# Interface mutations in a minibinder against L-rhamnose mutarotase

Target, L-rhamnose mutarotase from Streptomycetaceae: MDDSTPGTTRPSGGTHVTGRRTRLRPGLEARYETVHARIPEPVFEALRACGVVSWRIWRDGRSLFHCIETERGYDAMVERIVALGPIDPEWDATIAALLEQDEEADALLPAVWTMDRTRQYAGAAGTGPAAPA

Starting binder, 82 residues: SEEKEKELEKLAKQMLEAFKKIKKAYREGASSEELNKLKLEFFKLYKKFYEVSQGKGVPARLEFFFSQKGVKVNLLVFFYRR

Predicted starting complex, target first:
Amino acid sequence: MDDSTPGTTRPSGGTHVTGRRTRLRPGLEARYETVHARIPEPVFEALRACGVVSWRIWRDGRSLFHCIETERGYDAMVERIVALGPIDPEWDATIAALLEQDEEADALLPAVWTMDRTRQYAGAAGTGPAAPA
Amino acid sequence: SEEKEKELEKLAKQMLEAFKKIKKAYREGASSEELNKLKLEFFKLYKKFYEVSQGKGVPARLEFFFSQKGVKVNLLVFFYRR
């Protein structure tokens, strides 16, 4: 089962990696780092139960860059966690209030290039047809 | 049941009003503290809606209700921005 989400790369036989960018409202950079230093345990547990393998967030100014590794793809993870319903409304409100509201500030990022120890892939090459030997 | 559907409709109306308040506050330059309070109200109502519906068809049921009132919203984007 392949994940067709933009910005996702999929090494053969492995997990799916999705790149995402979100953006903070002005002046909230330090606040975000403090608040997100530890997320509520039930939220963490739900993300893990829904297939998150790893999730890394980098900040550059107001831009947040996410690298999200999932067992079955980002869209499948979202469907599963939505089906669980709201875990922590106070947490949801806290994070949502720090982020820019414009939809353009939130983007799945196209994958450009991937390598592992044995090979490299162009952009979305991991989802393309196999090249002849 | 009919009583459950009436409660869901009531909650959906409250959520629509809460959503409109958030949109207005954002347009008017509300502080993050003010937006936090308004969004908490919305997310608490969403939790109640989810519990009454037993999770069935949420968020699609809310998006459909909002669209019938002339409001388009992508609740998956709204809820899962991180």
């Amino acid at each position: 089962m392949d994940d067709s989400t933009p910005g996702t790369t999929r090494p053969s036989g492995g997990t799916h990696v999705t790149g995402r960018r979100t953006r903070l409202r002005p002046g909230l950079e330090a606040r975000y780092e403090t608040v997100h230093a530890r997320i509520p345990e039930p939220v963490f547990e739900a993300l893990r139960a829904c297939g998150v393998v790893s999730w890394r967030i980098w900040r550059d100014g107001r831009s947040l860059f996410h690298c999200i590794e999932t067992e079955r793809g980002y869209d499948a993870m979202v469907e599963r966690i939505v089906a669980l319903g709201p875990i922590d409304p106070e947490w949801d409100a806290t994070i949502a209030a720090l982020l820019e509201q414009d939809e353009e500030a939130d983007a799945l990022l196209p994958a450009v290039w991937t390598m592992d120890r044995t090979r490299q892939y162009a952009g979305a090459a991991g989802t393309g047809p196999a090249a002849p030997a | 049941s009919e009583e459950k559907e009436k409660e869901l409709e009531k909650l959906a109306k409250q959520m629509l009003e809460a959503f409109k308040k958030i949109k207005k506050a954002y347009r008017e330059g509300a502080s993050s503290e003010e937006l936090n309070k308004l969004k908490l109200e919305f997310f608490k109502l969403y939790k109640k809606f989810y519990e009454v519906s037993q999770g069935k068809g949420v968020p699609a049921r809310l998006e459909f209700f909002f669209s019938q009132k002339g409001v388009k919203v992508n609740l998956l984007v709204f809820f899962y921005r991180r």

Binder helix 2 lies along target residues Ala83 to Gln101, a stretch rich in alanine and proline. The binder's C-terminal tail reaches toward the target's Trp55 and Asp106. All structures and outcomes here are computed rather than measured, and real binding may differ.

Each candidate is made from and compared with the baseline, the best design so far. Mutations carry forward only when a candidate becomes the baseline.

## Phe43Gly

Binder Phe43, in helix 2, rests against the target's Pro89, Asp92 and Ala93. Glycine reduces predicted binding. The binder cannot be placed reliably, probably because glycine leaves this surface uncovered and also makes the helix less stable.

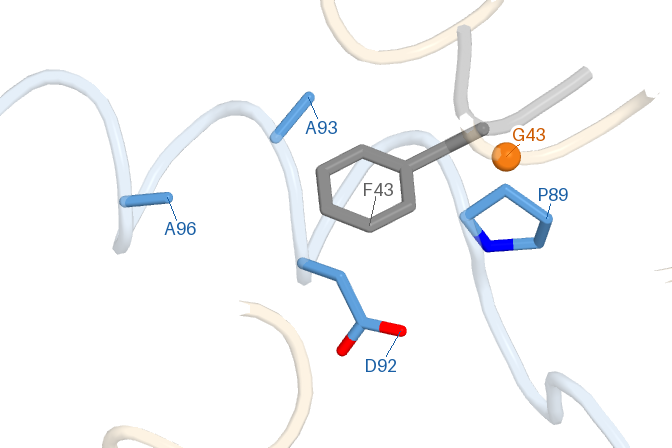
Phe43Gly (old side chain gray, new orange) with target Pro89, Asp92, Ala93 and Ala96 (blue). In every panel, a dashed line is a polar contact in that particular model; the text goes by what most predictions agree on, which may be fewer bonds.

## Ser32Lys

Early in binder helix 2, Ser32 grazes the target's Leu28 and Ala97. The lysine candidate ranks lower, and its position is uncertain. Repulsion from the target's nearby Arg31 is a plausible cause.

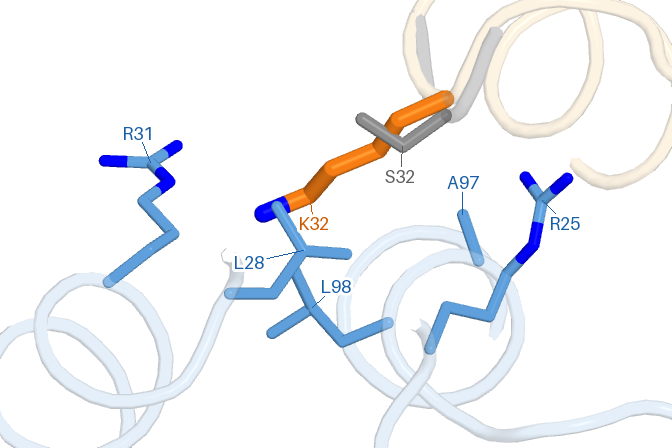
Ser32Lys, overlaid on the baseline pose, with target Leu28, Arg31 and Ala97.

## Ser31Asp + Asn36His

Binder loop residue Ser31 brushes the target's Arg25, while Asn36 in helix 2 meets target Ala97. Predicted binding is essentially unchanged, and neither mutation is kept. Asp31 remains peripheral, but His36 hydrogen-bonds to target Glu90 and Thr94. That gain may be offset by binder Tyr26 losing its bonds to target Glu100 and Gln101.

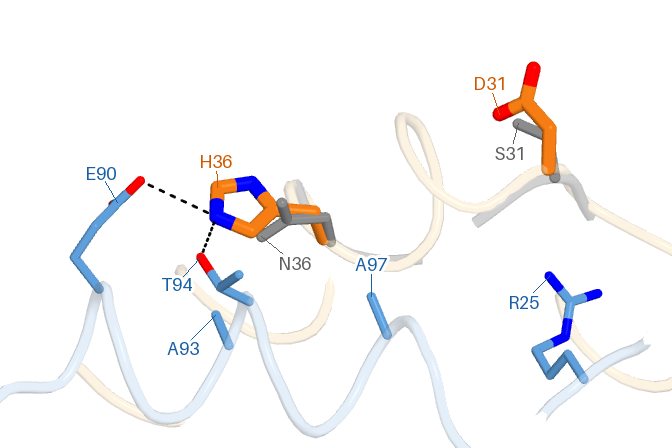
Ser31Asp + Asn36His with target Arg25, Glu90, Thr94 and Ala97.

## Ser32Glu

Binder Ser32, at the fringe of target Leu28 and Ala97, takes an acidic side chain. Predicted affinity rises, and this candidate becomes the baseline. Glu32 forms a salt bridge with the target's Arg31 and lies against its Leu98. Charge complementarity would explain why glutamate helps where lysine hurts. Elsewhere, binder Tyr26 shifts its hydrogen bonds to the target backbone at Ala96 and Leu99.

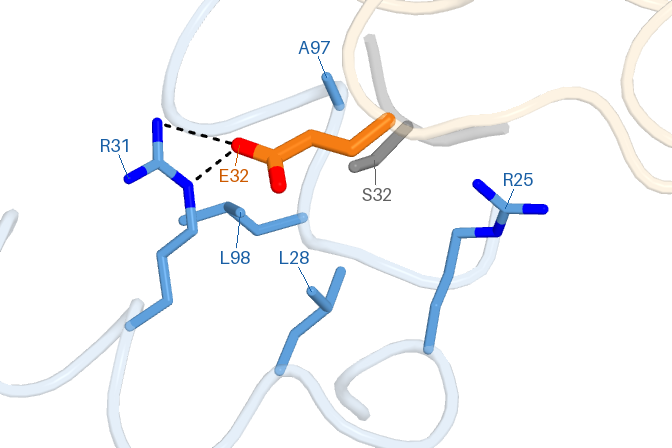
Ser32Glu with target Leu28, Arg31, Ala97 and Leu98.

## Leu35Lys

Leu35, in binder helix 2, sits against target Arg25 and Ala97. Lysine is predicted to be very harmful. No dependable arrangement emerges, likely because a nonpolar contact gives way to a positive charge beside an arginine.

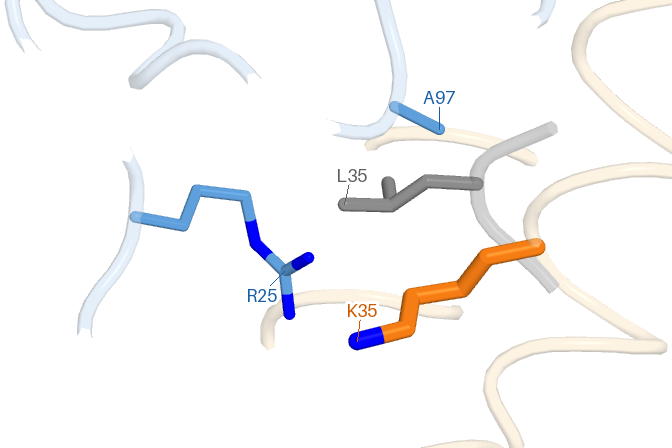
Leu35Lys with target Arg25 and Ala97.

## Leu35Ile

The same binder leucine, touching target Arg25 and Ala97, is exchanged for its isomer. The mutation is predicted to be harmless, though the baseline keeps leucine. Ile35 retains only the Ala97 contact, suggesting that nonpolar character matters more here than exact shape.

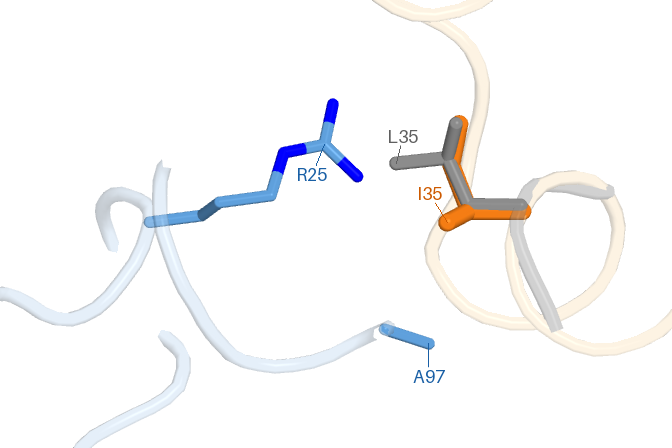
Leu35Ile with target Arg25 and Ala97.

## Leu40Ser

From helix 2, binder Leu40 covers the target's Pro89, Glu90 and Ala93. With serine, predicted affinity falls and the binding geometry becomes unclear. A short polar side chain probably cannot shield this patch from water as leucine does.

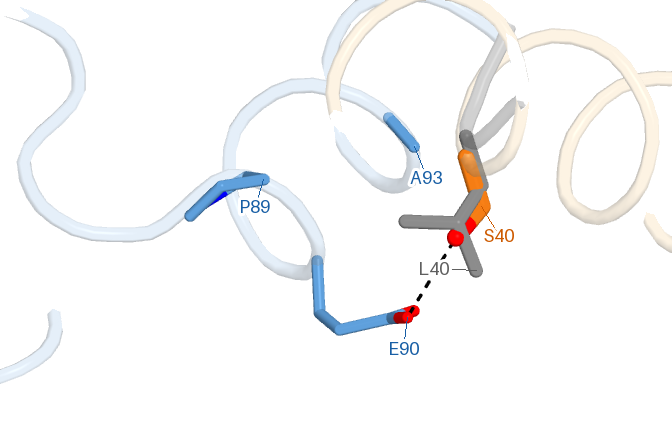
Leu40Ser with target Pro89, Glu90 and Ala93.

## Tyr80Ile + Arg82Phe

In the binder's tail, Tyr80 contacts target Ile81 and Val82, while Arg82 leans on target Trp55 and forms a salt bridge with Asp92. The double mutant ranks lower. Phe82 settles among the target's His36, Ile39, Leu47, Trp55 and Ile57, but the salt bridge disappears. Binder Ile80 no longer reaches target Ile81, and binder Tyr26 loses its bonds to the target backbone. These losses may outweigh the new packing, though neither mutation can be blamed individually.

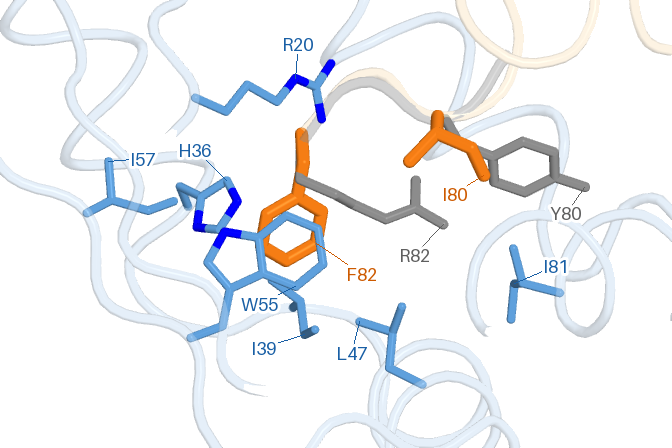
Tyr80Ile + Arg82Phe with target His36, Leu47, Trp55 and Ile81.

## Phe43Val

In the current baseline, binder Phe43 spans target Pro89, Asp92, Ala93 and Ala96. Predicted binding is greatly reduced by valine, and the complex is poorly defined. Being nonpolar is apparently not enough: valine is short and, like glycine, poorly suited to a helix.

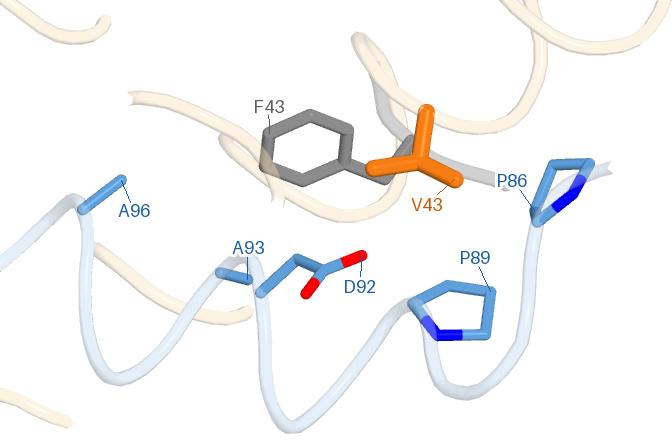
Phe43Val with target Pro89, Asp92, Ala93 and Ala96.

## Ala30Tyr + Tyr50Ile

Binder loop residue Ala30 hydrogen-bonds through its backbone to target Arg25. Tyr50, in binder helix 2, lies over target Leu84, Gly85 and Pro86 and bonds to the Ala83 backbone. This candidate ranks far lower, with no trustworthy placement. Losing the ring and hydroxyl at 50 could be responsible, as could added bulk at 30.

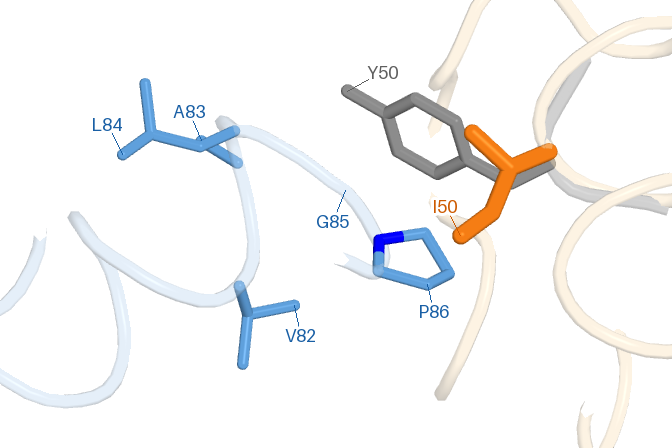
Tyr50Ile, overlaid on the baseline pose, with target Val82 through Pro86.

## Glu32Arg

This mutation reverses the charge of binder Glu32, which pairs with target Arg31 and touches Leu98. Predicted affinity falls sharply. The new contacts cannot be assigned, but repulsion from Arg31 would fit both this result and that of lysine.

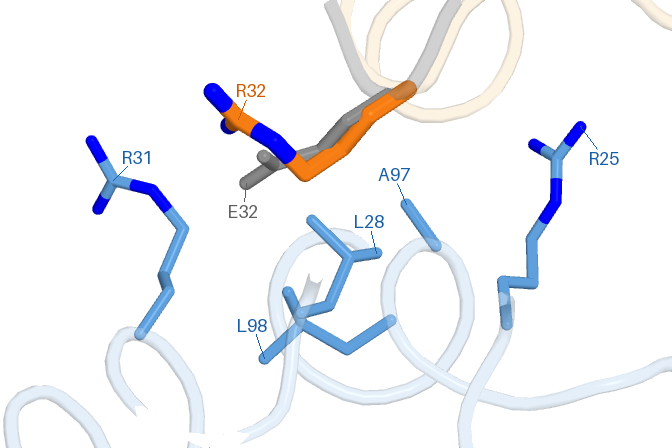
Glu32Arg with target Arg25, Arg31 and Leu98.

## Lys44Phe

Lys44, in binder helix 2, makes only glancing contact with target Pro89. Phenylalanine is predicted to be very harmful and leaves the binder without a clear position. So slight an original contact does not explain the loss.

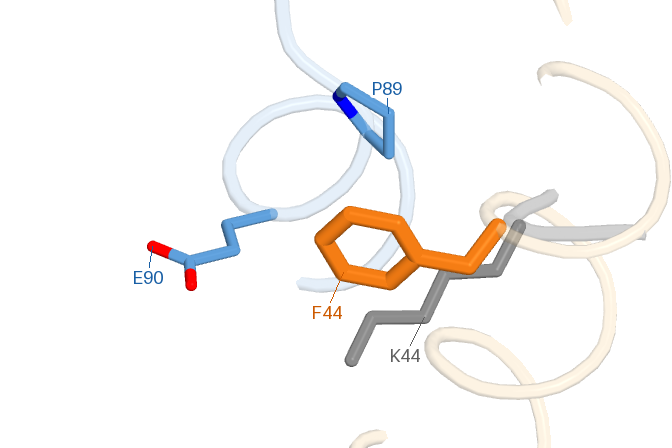
Lys44Phe with target Pro89 and Glu90.

## Val77Arg + Arg82Phe

Val77, in binder helix 4, scarcely reaches target Arg20 and Asp106, while binder Arg82 engages target Trp55 and Asp92. Predicted binding is greatly improved, and both mutations join Glu32 in the baseline.

Arg77 forms a salt bridge with target Asp106 and hydrogen-bonds to its backbone, and Phe82 nestles against target Leu47 and Trp55. Binder Tyr26 switches its bonds to target Gln101 and Asp102, and the backbone of binder Arg81 bonds to target Arg20. A cation beside an acid and a ring on a hydrophobic patch both plausibly help. Because Phe82 also appears in a lower-ranked candidate and Arg77 is not tested alone, the credit belongs to the pair.

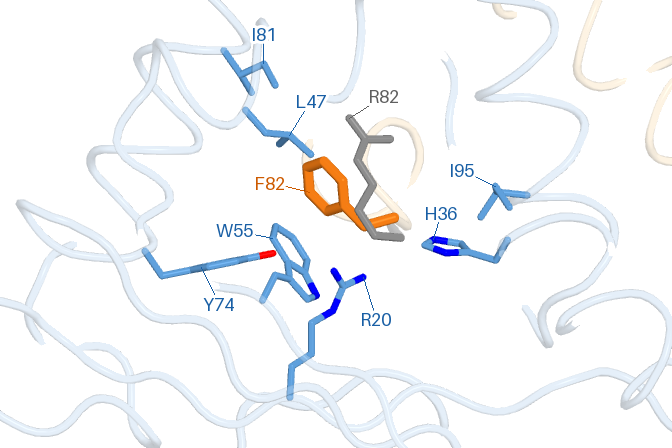
Arg82Phe with target His36, Leu47, Trp55 and Ile81.

## Phe43Val + Phe82Met

Two binder rings are replaced: Phe43, over target Pro89, Asp92, Ala93 and Ala96, and Phe82, against target Leu47 and Trp55. Predicted affinity falls steeply, and no reliable complex results. Valine at 43 is very harmful alone in the earlier prediction and may suffice to explain this, leaving methionine's effect unknown.

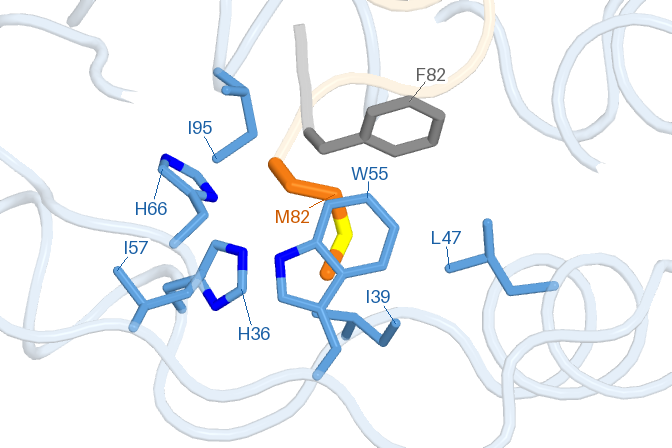
Phe82Met with target His36, Leu47, Trp55 and Ile57.

## Phe43Met

Binder Phe43, on the target helix from Pro89 to Ala96, becomes a flexible methionine. Predicted binding is about unchanged, and phenylalanine stays. Met43 contacts target Pro86, Pro89 and Asp92, so it probably supplies the nonpolar reach that glycine and valine lack. Binder Arg77 loses its salt bridge, hinting that this interaction is not essential.

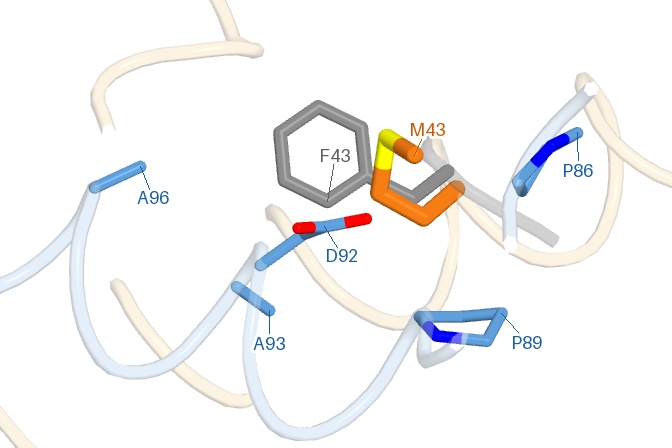
Phe43Met with target Pro86, Pro89, Asp92 and Ala96.

## Tyr50Arg

Binder Tyr50 covers target Leu84 through Pro86 and bonds to the Ala83 backbone. The arginine candidate ranks far lower. The binder adopts a different pose, with Arg50 forming a salt bridge to target Glu79. This suggests that tyrosine helps anchor the original arrangement, and that a new ion pair does not compensate.

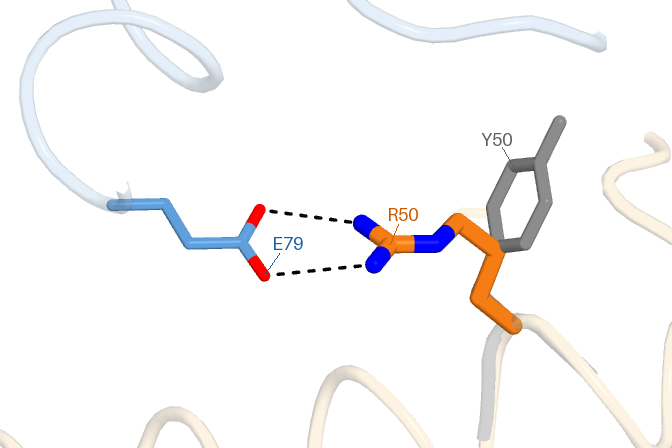
Tyr50Arg, with the two binders superposed, beside target Glu79.

## Asn36Leu + Tyr50Ile

Binder Asn36 now touches target Ala93, and Tyr50 holds the target's Ala83 to Pro86 segment. Together these mutations greatly reduce predicted binding. Leu36 contacts target Ala93 and Thr94. Ile50 meets target Ala83 and Gly85 but gives up Leu84, Pro86 and the hydrogen bond, while binder Tyr26 loses its bonds to target Gln101 and Asp102. Every candidate lacking Tyr50 ranks far lower, making its loss the likelier cause, although leucine may contribute.

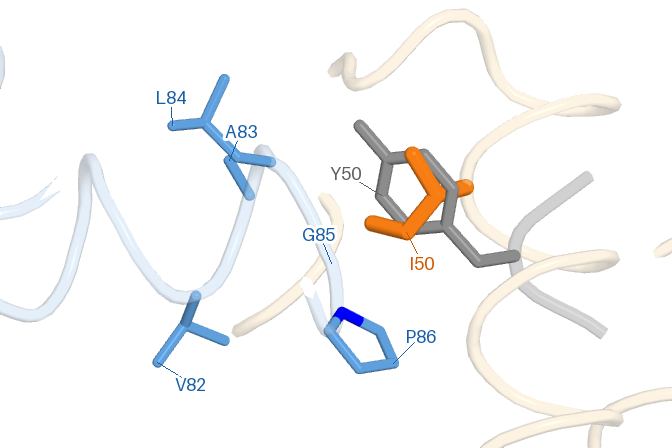
Tyr50Ile with target Val82 through Pro86.

## Phe79Val

Phe79, in binder helix 4, has no consistent contact with the target. Valine is predicted to be helpful and enters the baseline. Val79 only skims target Asp92, while binder Lys39 trades a hydrogen bond to the target's Ala96 backbone for contact with Ala97. These small shifts do not explain the gain.

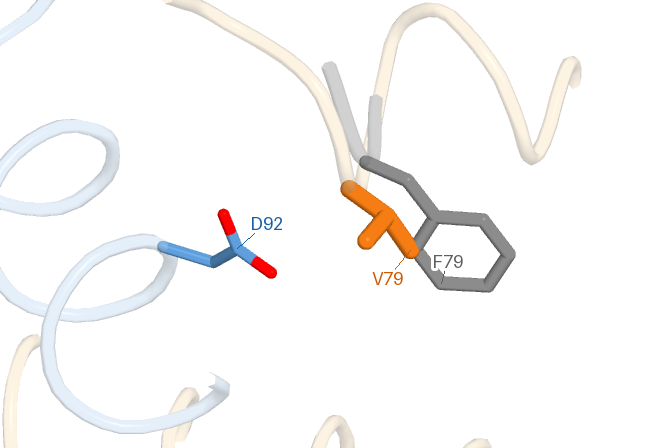
Phe79Val with target Asp92.

## The final design and what the target favors

The best design carries Ser32Glu + Val77Arg + Phe79Val + Arg82Phe. It ranks far higher than the start, and its interface is predicted with confidence.

Final binder: SEEKEKELEKLAKQMLEAFKKIKKAYREGASEEELNKLKLEFFKLYKKFYEVSQGKGVPARLEFFFSQKGVKVNLLRFVYRF

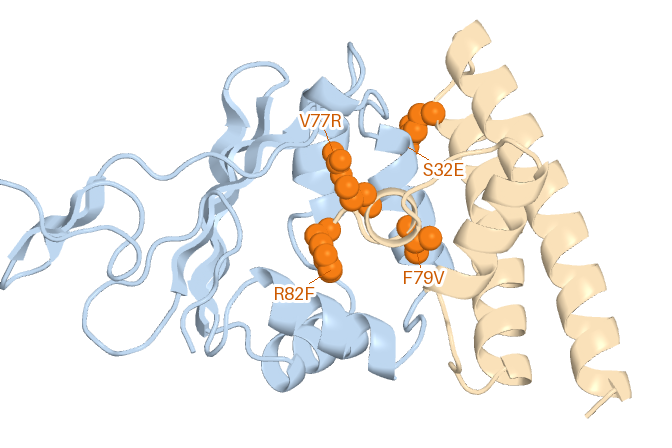
The final complex, with the target pale blue, the binder pale orange and the side chains that differ from the start as orange spheres.

The predictions favor a binder whose helix 2 lays substantial nonpolar side chains over the target's alanines and prolines: leucine or isoleucine at 35, leucine at 40, and phenylalanine or methionine at 43. Flanking these, they favor glutamate at 32, facing target Arg31, and tyrosine at 50, which both covers the target's Gly85 loop and bonds to the adjacent backbone. Near the binder's C-terminus, arginine at 77 and phenylalanine at 82 are favored together, facing target Asp106 and the Leu47 and Trp55 patch respectively, with binder Tyr80 retained. Valine is preferred to phenylalanine at 79, for unclear reasons.

The predictions disfavor positive charge at binder positions 32 and 35, short side chains at 40 and 43, phenylalanine at 44, and the tested replacements of Tyr50.